# Staphostatin B and a Nanobody: A Case Study in Molecular Recognition

The target is staphostatin B from *Staphylococcus*.

Target sequence, numbered sequentially from its first residue: MDKININVKYLESLSKAEEELLNHFKGEWISQDDSLSVNIRILFAEPSDLEDIYDIKTISTTDNELTLSQTSTQDFVVCLKKKDLQHISYEVMDIEGIGSSKPYLLEKG

Starting nanobody, numbered the same way rather than by an antibody scheme: QVQLQESGGGLVQPGGSLRLSCIASGRGFSKYNLGWFRQVPGKERTFVSGILVKLGVDYYVNSVKGRFTISRDRAKNTVYLQMNSLKPEDTAVYYCAASGSTLKLEYWGQGTQVTVSS

Predicted starting complex, target first:
Amino acid sequence: MDKININVKYLESLSKAEEELLNHFKGEWISQDDSLSVNIRILFAEPSDLEDIYDIKTISTTDNELTLSQTSTQDFVVCLKKKDLQHISYEVMDIEGIGSSKPYLLEKG
Amino acid sequence: QVQLQESGGGLVQPGGSLRLSCIASGRGFSKYNLGWFRQVPGKERTFVSGILVKLGVDYYVNSVKGRFTISRDRAKNTVYLQMNSLKPEDTAVYYCAASGSTLKLEYWGQGTQVTVSS
Repeated sequence: MDKININVKYLESLSKAEEELLNHFKGEWISQDDSLSVNIRILFAEPSDLEDIYDIKTISTTDNELTLSQTSTQDFVVCLKKKDLQHISYEVMDIEGIGSSKPYLLEKG
Repeated sequence: QVQLQESGGGLVQPGGSLRLSCIASGRGFSKYNLGWFRQVPGKERTFVSGILVKLGVDYYVNSVKGRFTISRDRAKNTVYLQMNSLKPEDTAVYYCAASGSTLKLEYWGQGTQVTVSS
């Protein structure tokens, strides 16, 4: 099982609806074949020694989507979409749109 | 240090298939991003597909997505590129590459020729 962490910087300007959507993505999400575990955490202060820190690039309560870009680089965009209360999709795209991963269906762990 | 050795290239007709292999030696193989690039004479190497270990995904450029599949066998320290529905524009020298960072390629193989022609 590949275990990855996505640390999302807190953004004070979010509406209540946007915060509720962000909170849905928090926690551990596991692929159906147990090959991938994604742990999503919200950081309220920027620790100097953490890697894999992400900024919220877009959040859409209409589309149930959250996109993240890594703070230190911006080569890839992580795209998360709420499918239902127990499932999200996880997909990686590049910033220029020349490629992507397949979408992964993840279940709440 | 990582050393990379490609194999599996050859001549194939359009619509055919080939499977490229890349054997890695050295410590820390599992921590490296691994990928395939290709080069046509007179042009720069271009990205084809990669395993992004920090994101846990297999990544493809759009021109090969659905036709090519990258995979790895961790027990054999080997990365594969299964190439299906090959087209003449896939003709190139294919290189295996490894990087500890998404921004900088550190290690390269010597390449394997793929020729798609009738």

The structures and outcomes described here are all computed predictions; none was measured in an assay.

## The edge of CDR2

The first variant carries one mutation, K54->E. In the starting design, the binder's K54 sits in CDR2 and forms a salt bridge with the target's E51, a positive side chain meeting a negative one. For the K54->E variant, predicted affinity for the target relative to the best design so far falls, and by a large margin. The model settles on no reliable placement for E54, so its new contacts cannot be read. The likely reason is charge: glutamate puts a negative group where lysine had been paired with one. The starting design remains the best so far.

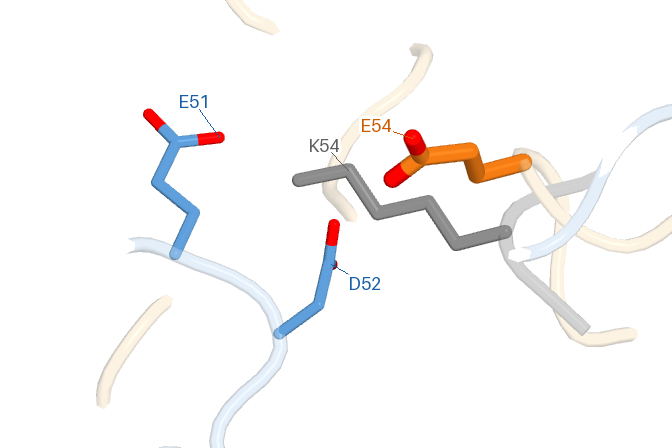
Close-up of K54->E, with the old side chain in gray, the new one in orange and the target's E51 and D52 in blue. The close-ups each come from a single predicted structure, whose polar contacts are dashed; the text counts only contacts that most of the models share.

## The face of CDR2

The next variant combines L52->I, V57->I, D58->E and Y59->L, all in CDR2. L52 rests against the target's F76. V57 touches the target's Y90, V92, S101 and Y104, while D58 hydrogen-bonds to Y104 through its own backbone. Y59 lies against F76, M93, D94, G99 and S100, and its side chain hydrogen-bonds to D94 and to the backbone of D94 and G99. In this four-mutation variant, the binder's predicted hold on the target is far weaker. No dependable pose emerges, so the new contacts are unknown. Leucine at 59 has neither a ring nor a polar group to replace what tyrosine offered, which probably contributes, though the four changes cannot be separated. The starting design stays in place.

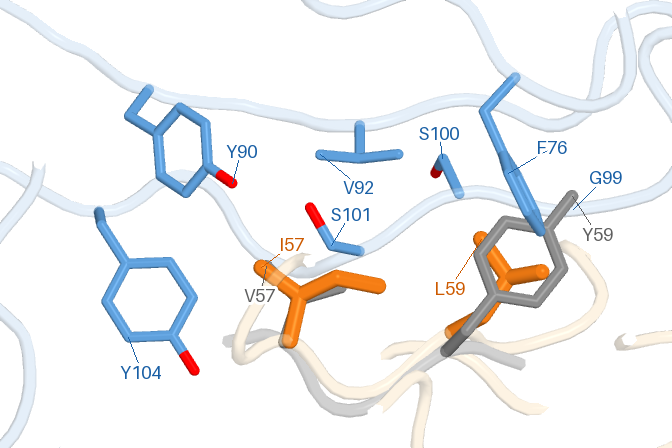
Close-up of Y59->L and V57->I beside the target's F76, Y90, V92, G99, S100, S101 and Y104.

Another variant of the starting design brings together L52->I, L55->A and G56->D in CDR2 with L103->P in CDR3. L52 again touches F76. L55 covers F76 and V92, and its backbone hydrogen-bonds to Y90. G56 only grazes the target's I4, L36 and Y104, and L103 only grazes D75. Entry — L52->I, L55->A, G56->D and L103->P, binder against the target: a large predicted regression from the best design so far. The replacements have no trustworthy position in the model. Alanine is much smaller than leucine and offers less nonpolar surface to F76 and V92, a plausible part of the loss. None of the four is carried forward.

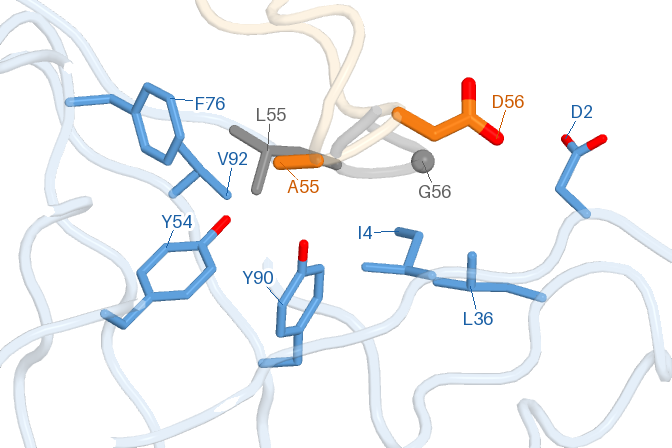
Close-up of L55->A and G56->D near the target's D2, I4, L36, Y54, F76, Y90 and V92.

Two of the same CDR2 positions change in the variant with L55->Y and Y59->W. Here L55 starts from its contacts with F76 and V92 and its backbone bond to Y90, and Y59 from its broad contact with F76, M93, D94, G99 and S100 plus its side-chain hydrogen bonds. What L55->Y and Y59->W produce together, where the target is concerned, is much weaker predicted binding. The model gives no clear arrangement for either new ring. One possible cause is polarity at 55, where tyrosine brings a hydroxyl group towards the nonpolar F76 and V92. The pair does not show which mutation matters more, and the starting design is kept.

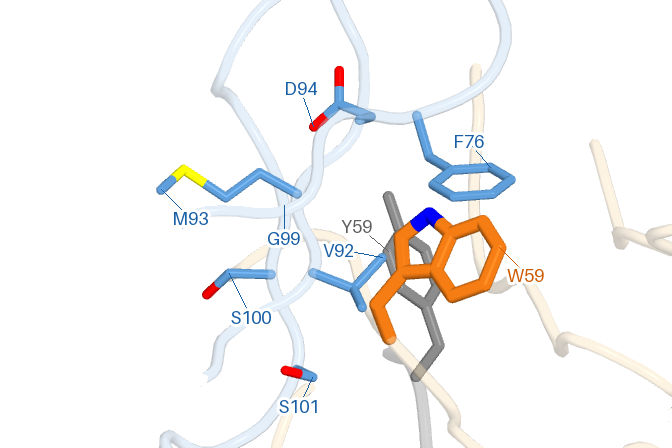
Close-up of Y59->W beside the target's F76, V92, M93, D94, G99, S100 and S101.

The following variant joins L55->A, D58->N and Y59->R in CDR2 to L103->I in CDR3. The old residues have the roles already described: L55 against F76 and V92, D58 bonded through its backbone to Y104, Y59 spread across F76 and the D94 to S100 region, and L103 at the margin near D75. For this variant, predicted affinity for the target relative to the best design so far falls steeply. The resulting interface is too uncertain to describe. Arginine carries a positive charge that might have suited D94, but it lacks tyrosine's aromatic ring, and that may be one source of the loss. The starting design is still the best so far.

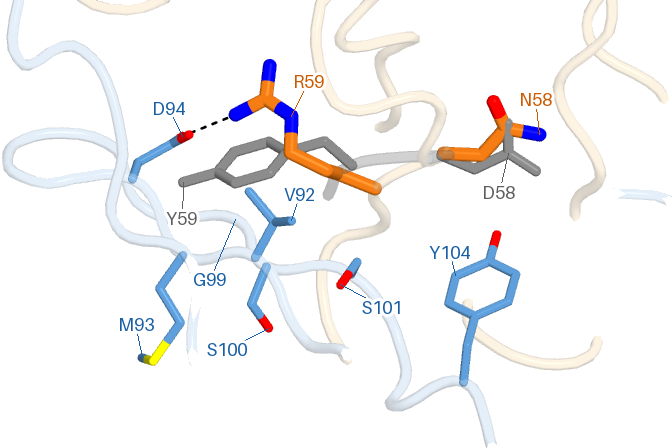
Close-up of Y59->R and D58->N near the target's V92, M93, D94, G99, S100, S101 and Y104.

## Positions 55 and 59 against the F76 surface

The variant with G56->D and Y59->F removes only a hydroxyl group at 59, while adding a negative side chain at 56. G56 had grazed I4, L36 and Y104; Y59 had combined ring contacts with hydrogen bonds to D94 and G99. In the G56->D and Y59->F variant, the binder's predicted hold on the target is weaker. This time the pose is readable. F59 still lies against F76, M93, D94, G99 and S100 and now also meets V92, but the side-chain hydrogen bonds are gone. D56 touches L36 and D2, and L55 gains contact with V78. The lost hydrogen bonds and the closeness of two negative charges, D56 and the target's D2, could each explain the decline. The starting design stands.

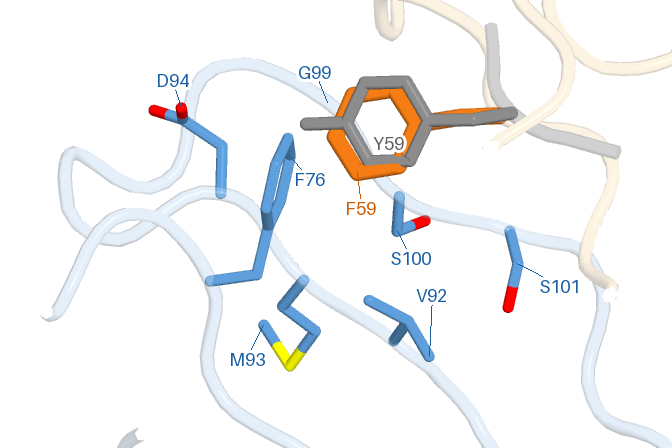
Close-up of Y59->F beside the target's F76, V92, M93, D94, G99, S100 and S101.

A single mutation, L55->F, makes the next variant. In the starting design L55 covers the target's F76 and V92, and its backbone hydrogen-bonds to Y90. Entry — L55->F, binder against the target: a predicted improvement on the best design so far. F55 keeps all of those contacts and adds V78. Elsewhere, N62 gains a side-chain hydrogen bond to the backbone of I98, K54 loses its salt bridge with E51, and Y59 no longer lies against D94, though it still hydrogen-bonds there. The larger, aromatic, nonpolar side chain probably suits this greasy patch better. Because L55->F stands alone, the gain belongs to it, and F55 is carried forward in the new best design.

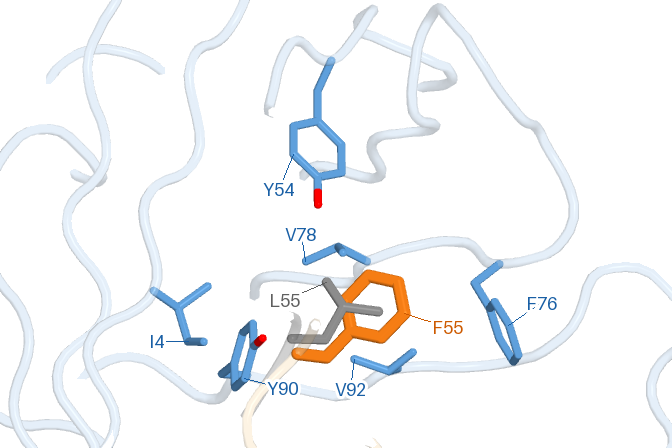
Close-up of L55->F near the target's I4, Y54, F76, V78, Y90 and V92.

On this F55 background, a variant takes L52->I, K54->R, G56->A and D58->S. L52 touches F76, K54 now contacts and hydrogen-bonds to the target's Q70, G56 grazes D2, I4, L36 and Y104, and D58 keeps its backbone bond to Y104. What these four mutations produce, where the target is concerned, is much weaker predicted binding. The new side chains cannot be placed with confidence. All four replacements are fairly conservative in size, and arginine keeps the positive charge at 54, so the known contacts do not explain so large a loss. The F55 design remains the best so far.

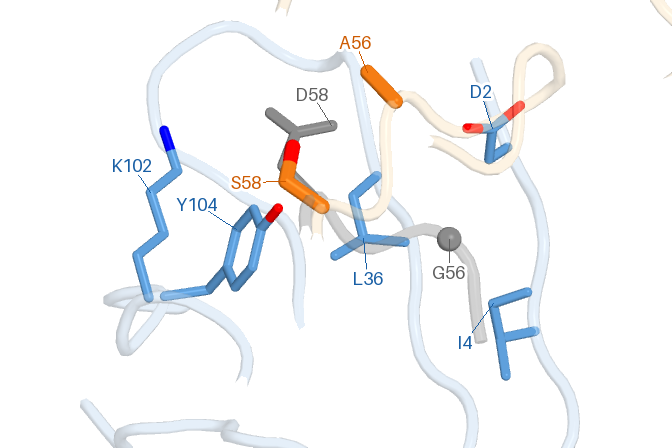
Close-up of D58->S and G56->A, laid onto the earlier design's pose, near the target's D2, I4, L36, K102 and Y104.

Positions 55 and 59 change together in the variant with F55->V and Y59->S. F55 rests on F76, V78 and V92; Y59 now touches F76, V92, M93, G99, S100 and S101 and retains its hydrogen bonds to D94 and G99. For the F55->V and Y59->S variant, predicted affinity for the target relative to the best design so far drops sharply. The model offers no firm new contacts. Both replacements are small and lack an aromatic ring, so lost contact area is the likely reason, without a way to divide it between them. The F55 design is retained.

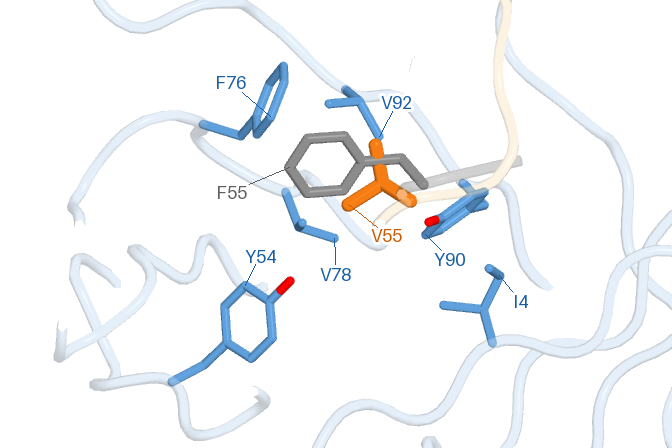
Close-up of F55->V beside the target's I4, Y54, F76, V78, Y90 and V92.

A further variant alters four neighbours: G56->P, V57->T, D58->N and Y59->G. G56 lies at the margin of the interface, V57 touches Y90, V92, S101 and Y104, D58 uses its backbone to reach Y104, and Y59 makes the wide contact just described. In this variant, the binder's predicted hold on the target is far weaker. No reliable interface can be drawn from the model. Glycine at 59 has no side chain to supply either ring contacts or hydrogen bonds, probably a serious omission, but the other three mutations may also contribute. Nothing is carried forward.

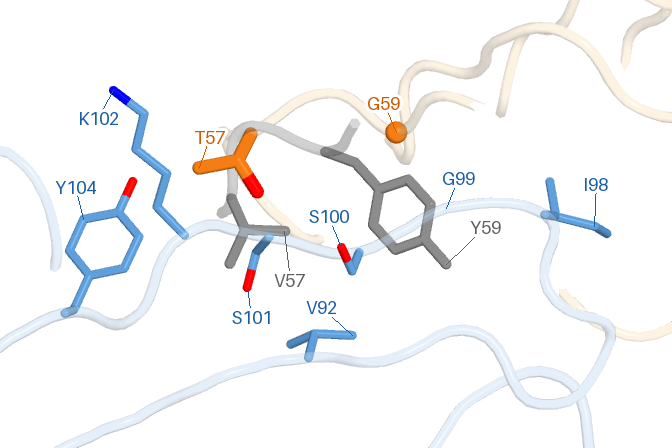
Close-up of Y59->G and V57->T near the target's V92, I98, G99, S100, S101, K102 and Y104.

## CDR2 and CDR3 side by side

The variant with F55->H and S101->R pairs one change in CDR2 with one in CDR3. F55 contacts F76, V78 and V92 and bonds through its backbone to Y90; the binder's S101 has no lasting contact with the target. Entry — F55->H and S101->R, binder against the target: a predicted regression from the best design so far. H55 keeps F76, V92 and the backbone bond but loses V78, and R101 also makes no lasting contact. Histidine is more polar than phenylalanine, which may suit the nonpolar patch less well, although a contribution from R101 cannot be excluded. F55 and S101 stay.

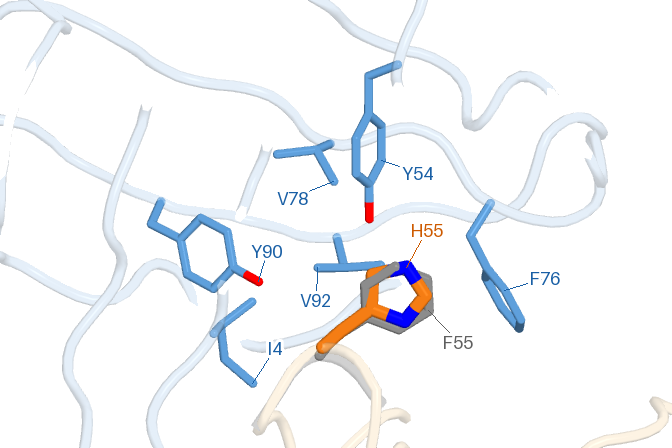
Close-up of F55->H beside the target's I4, Y54, F76, V78, Y90 and V92.

Next come F55->L, which restores the starting residue at 55, and D58->Y. F55 has the same three side-chain neighbours and backbone bond as before, and D58 reaches Y104 through its backbone. What F55->L and D58->Y produce, where the target is concerned, is weaker predicted binding. L55 keeps its bond to Y90 and its contact with V92 but loses F76 and V78. Y58 retains the backbone bond to Y104, and Y59 regains contact with D94. The smaller, nonaromatic leucine probably covers the patch less fully, while the effect of Y58 remains unresolved. The best design so far is unchanged.

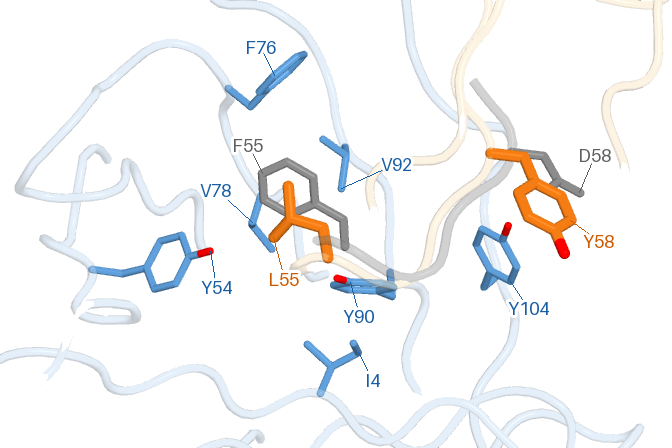
Close-up of F55->L and D58->Y near the target's I4, Y54, F76, V78, Y90, V92 and Y104.

Attention moves to CDR1 and CDR3 with F29->I and L103->F. Neither F29 nor L103 has a lasting contact with the target in the best design so far. For the F29->I and L103->F variant, predicted affinity for the target relative to the best design so far rises. I29 still makes no steady contact, but F103 now rests against the target's F76. An added aromatic, nonpolar contact is the likeliest reason, though the pair was not separated. Both mutations are carried forward.

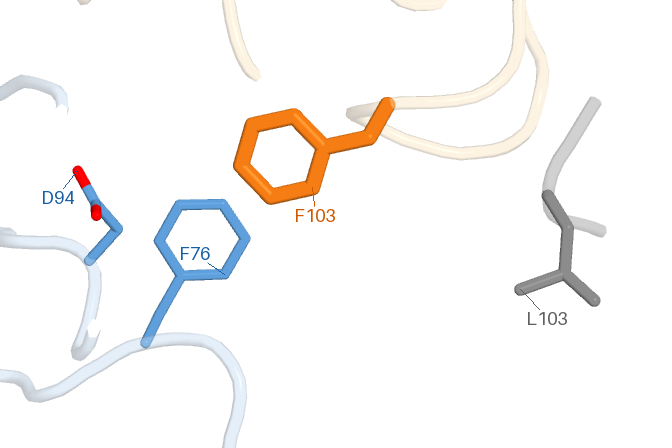
Close-up of L103->F, with the old binder laid onto the new pose, near the target's F76 and D94.

Starting from that design, a variant changes K54->Y, F55->V, V57->F and Y59->K. K54 lies against Q70; F55 touches the target's Y54, F76, V78 and V92; V57 and Y59 keep their earlier neighbours. In this variant, the binder's predicted hold on the target is far weaker. The altered loop has no settled pose. Valine at 55 and lysine at 59 both remove aromatic rings, a probable cost, but four simultaneous changes prevent a finer assignment. The design with I29, F55 and F103 is kept.

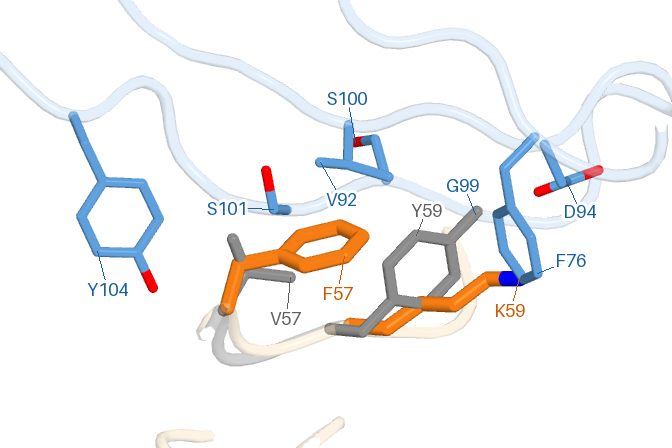
Close-up of Y59->K and V57->F, laid onto the earlier design's pose, near the target's F76, V92, D94, G99, S100, S101 and Y104.

## CDR3 and the surrounding loops

In CDR3, T102->L is tested alone. T102 rests against the target's F76, next to the newly placed F103. Entry — T102->L, binder against the target: essentially no predicted change from the best design so far. L102 touches F76 as well. Leucine is larger and less polar, yet the shared contact seems to be enough for either residue. T102 is kept.

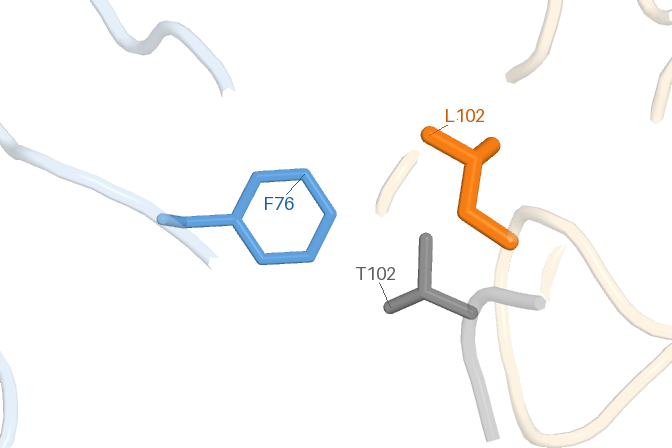
Close-up of T102->L beside the target's F76.

A variant spread over all three loops carries G28->S and N33->D in CDR1, V53->Q in CDR2 and L105->P in CDR3. G28, N33 and L105 have no lasting target contact, and V53 only brushes I4. What these four mutations produce, where the target is concerned, is tighter predicted binding. Yet the new residues show the same pattern: Q53 brushes I4 and the others remain out of contact. The contacts therefore do not explain the gain, and it cannot be assigned to any one mutation. All four are carried forward.

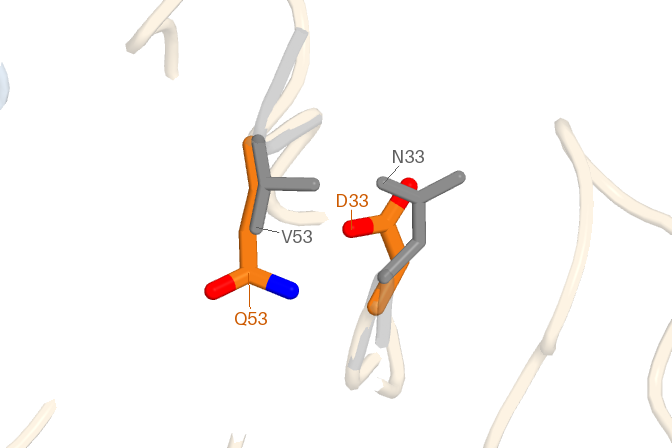
Close-up of V53->Q and N33->D, where no target residue is close enough to be drawn.

## The complete interface

This last variant is the best overall, with predicted binding far better than the starting design's. It combines S28, I29, D33, Q53, F55, F103 and P105 with the original framework.

Final nanobody sequence: QVQLQESGGGLVQPGGSLRLSCIASGRSISKYDLGWFRQVPGKERTFVSGILQKFGVDYYVNSVKGRFTISRDRAKNTVYLQMNSLKPEDTAVYYCAASGSTFKPEYWGQGTQVTVSS

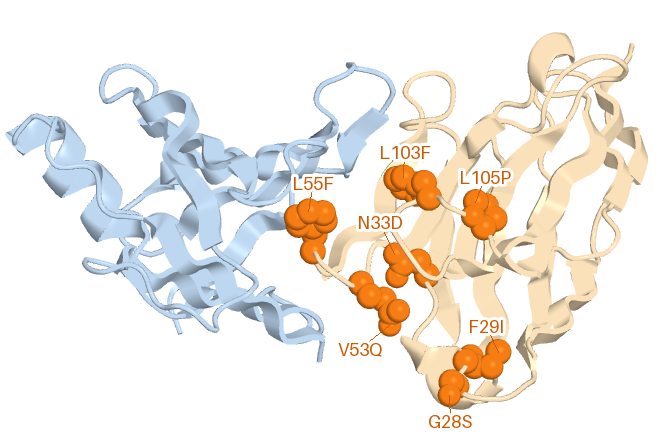
The whole final complex, with the target in pale blue, the binder in pale orange and the side chains that differ from the start as orange spheres.

## What this target wants from a binder

The predictions favor a nonpolar, aromatic centre. Position 55 wants phenylalanine against the target's F76, V78 and V92: its advantage over leucine is isolated, whereas alanine, valine, tyrosine and histidine lost only in company. Phenylalanine at 103 also appears useful against F76, with the caveat that it arrived with I29. Position 102 accepts threonine or leucine.

Position 59 seems to need tyrosine, which joins ring contacts to hydrogen bonds with D94 and G99. Every substitute tried there belonged to a losing variant, but none was tested alone. Leucine at 52 and valine at 57 are sensible to keep for their nonpolar contacts, with the same doubt. D58 reaches Y104 through its backbone, so its side-chain preference remains open.

Charge matters at the edges. A negative residue at 54, near E51, is best avoided, although the lysine salt bridge itself proves dispensable. Aspartate at 56, near D2, also looks unwise. In the framework, R72 and R74 pair with D2, and K65 with E91; these went untested, but the predictions give good reason to preserve them. Changes away from the contact surface can matter too, for reasons the contacts do not reveal.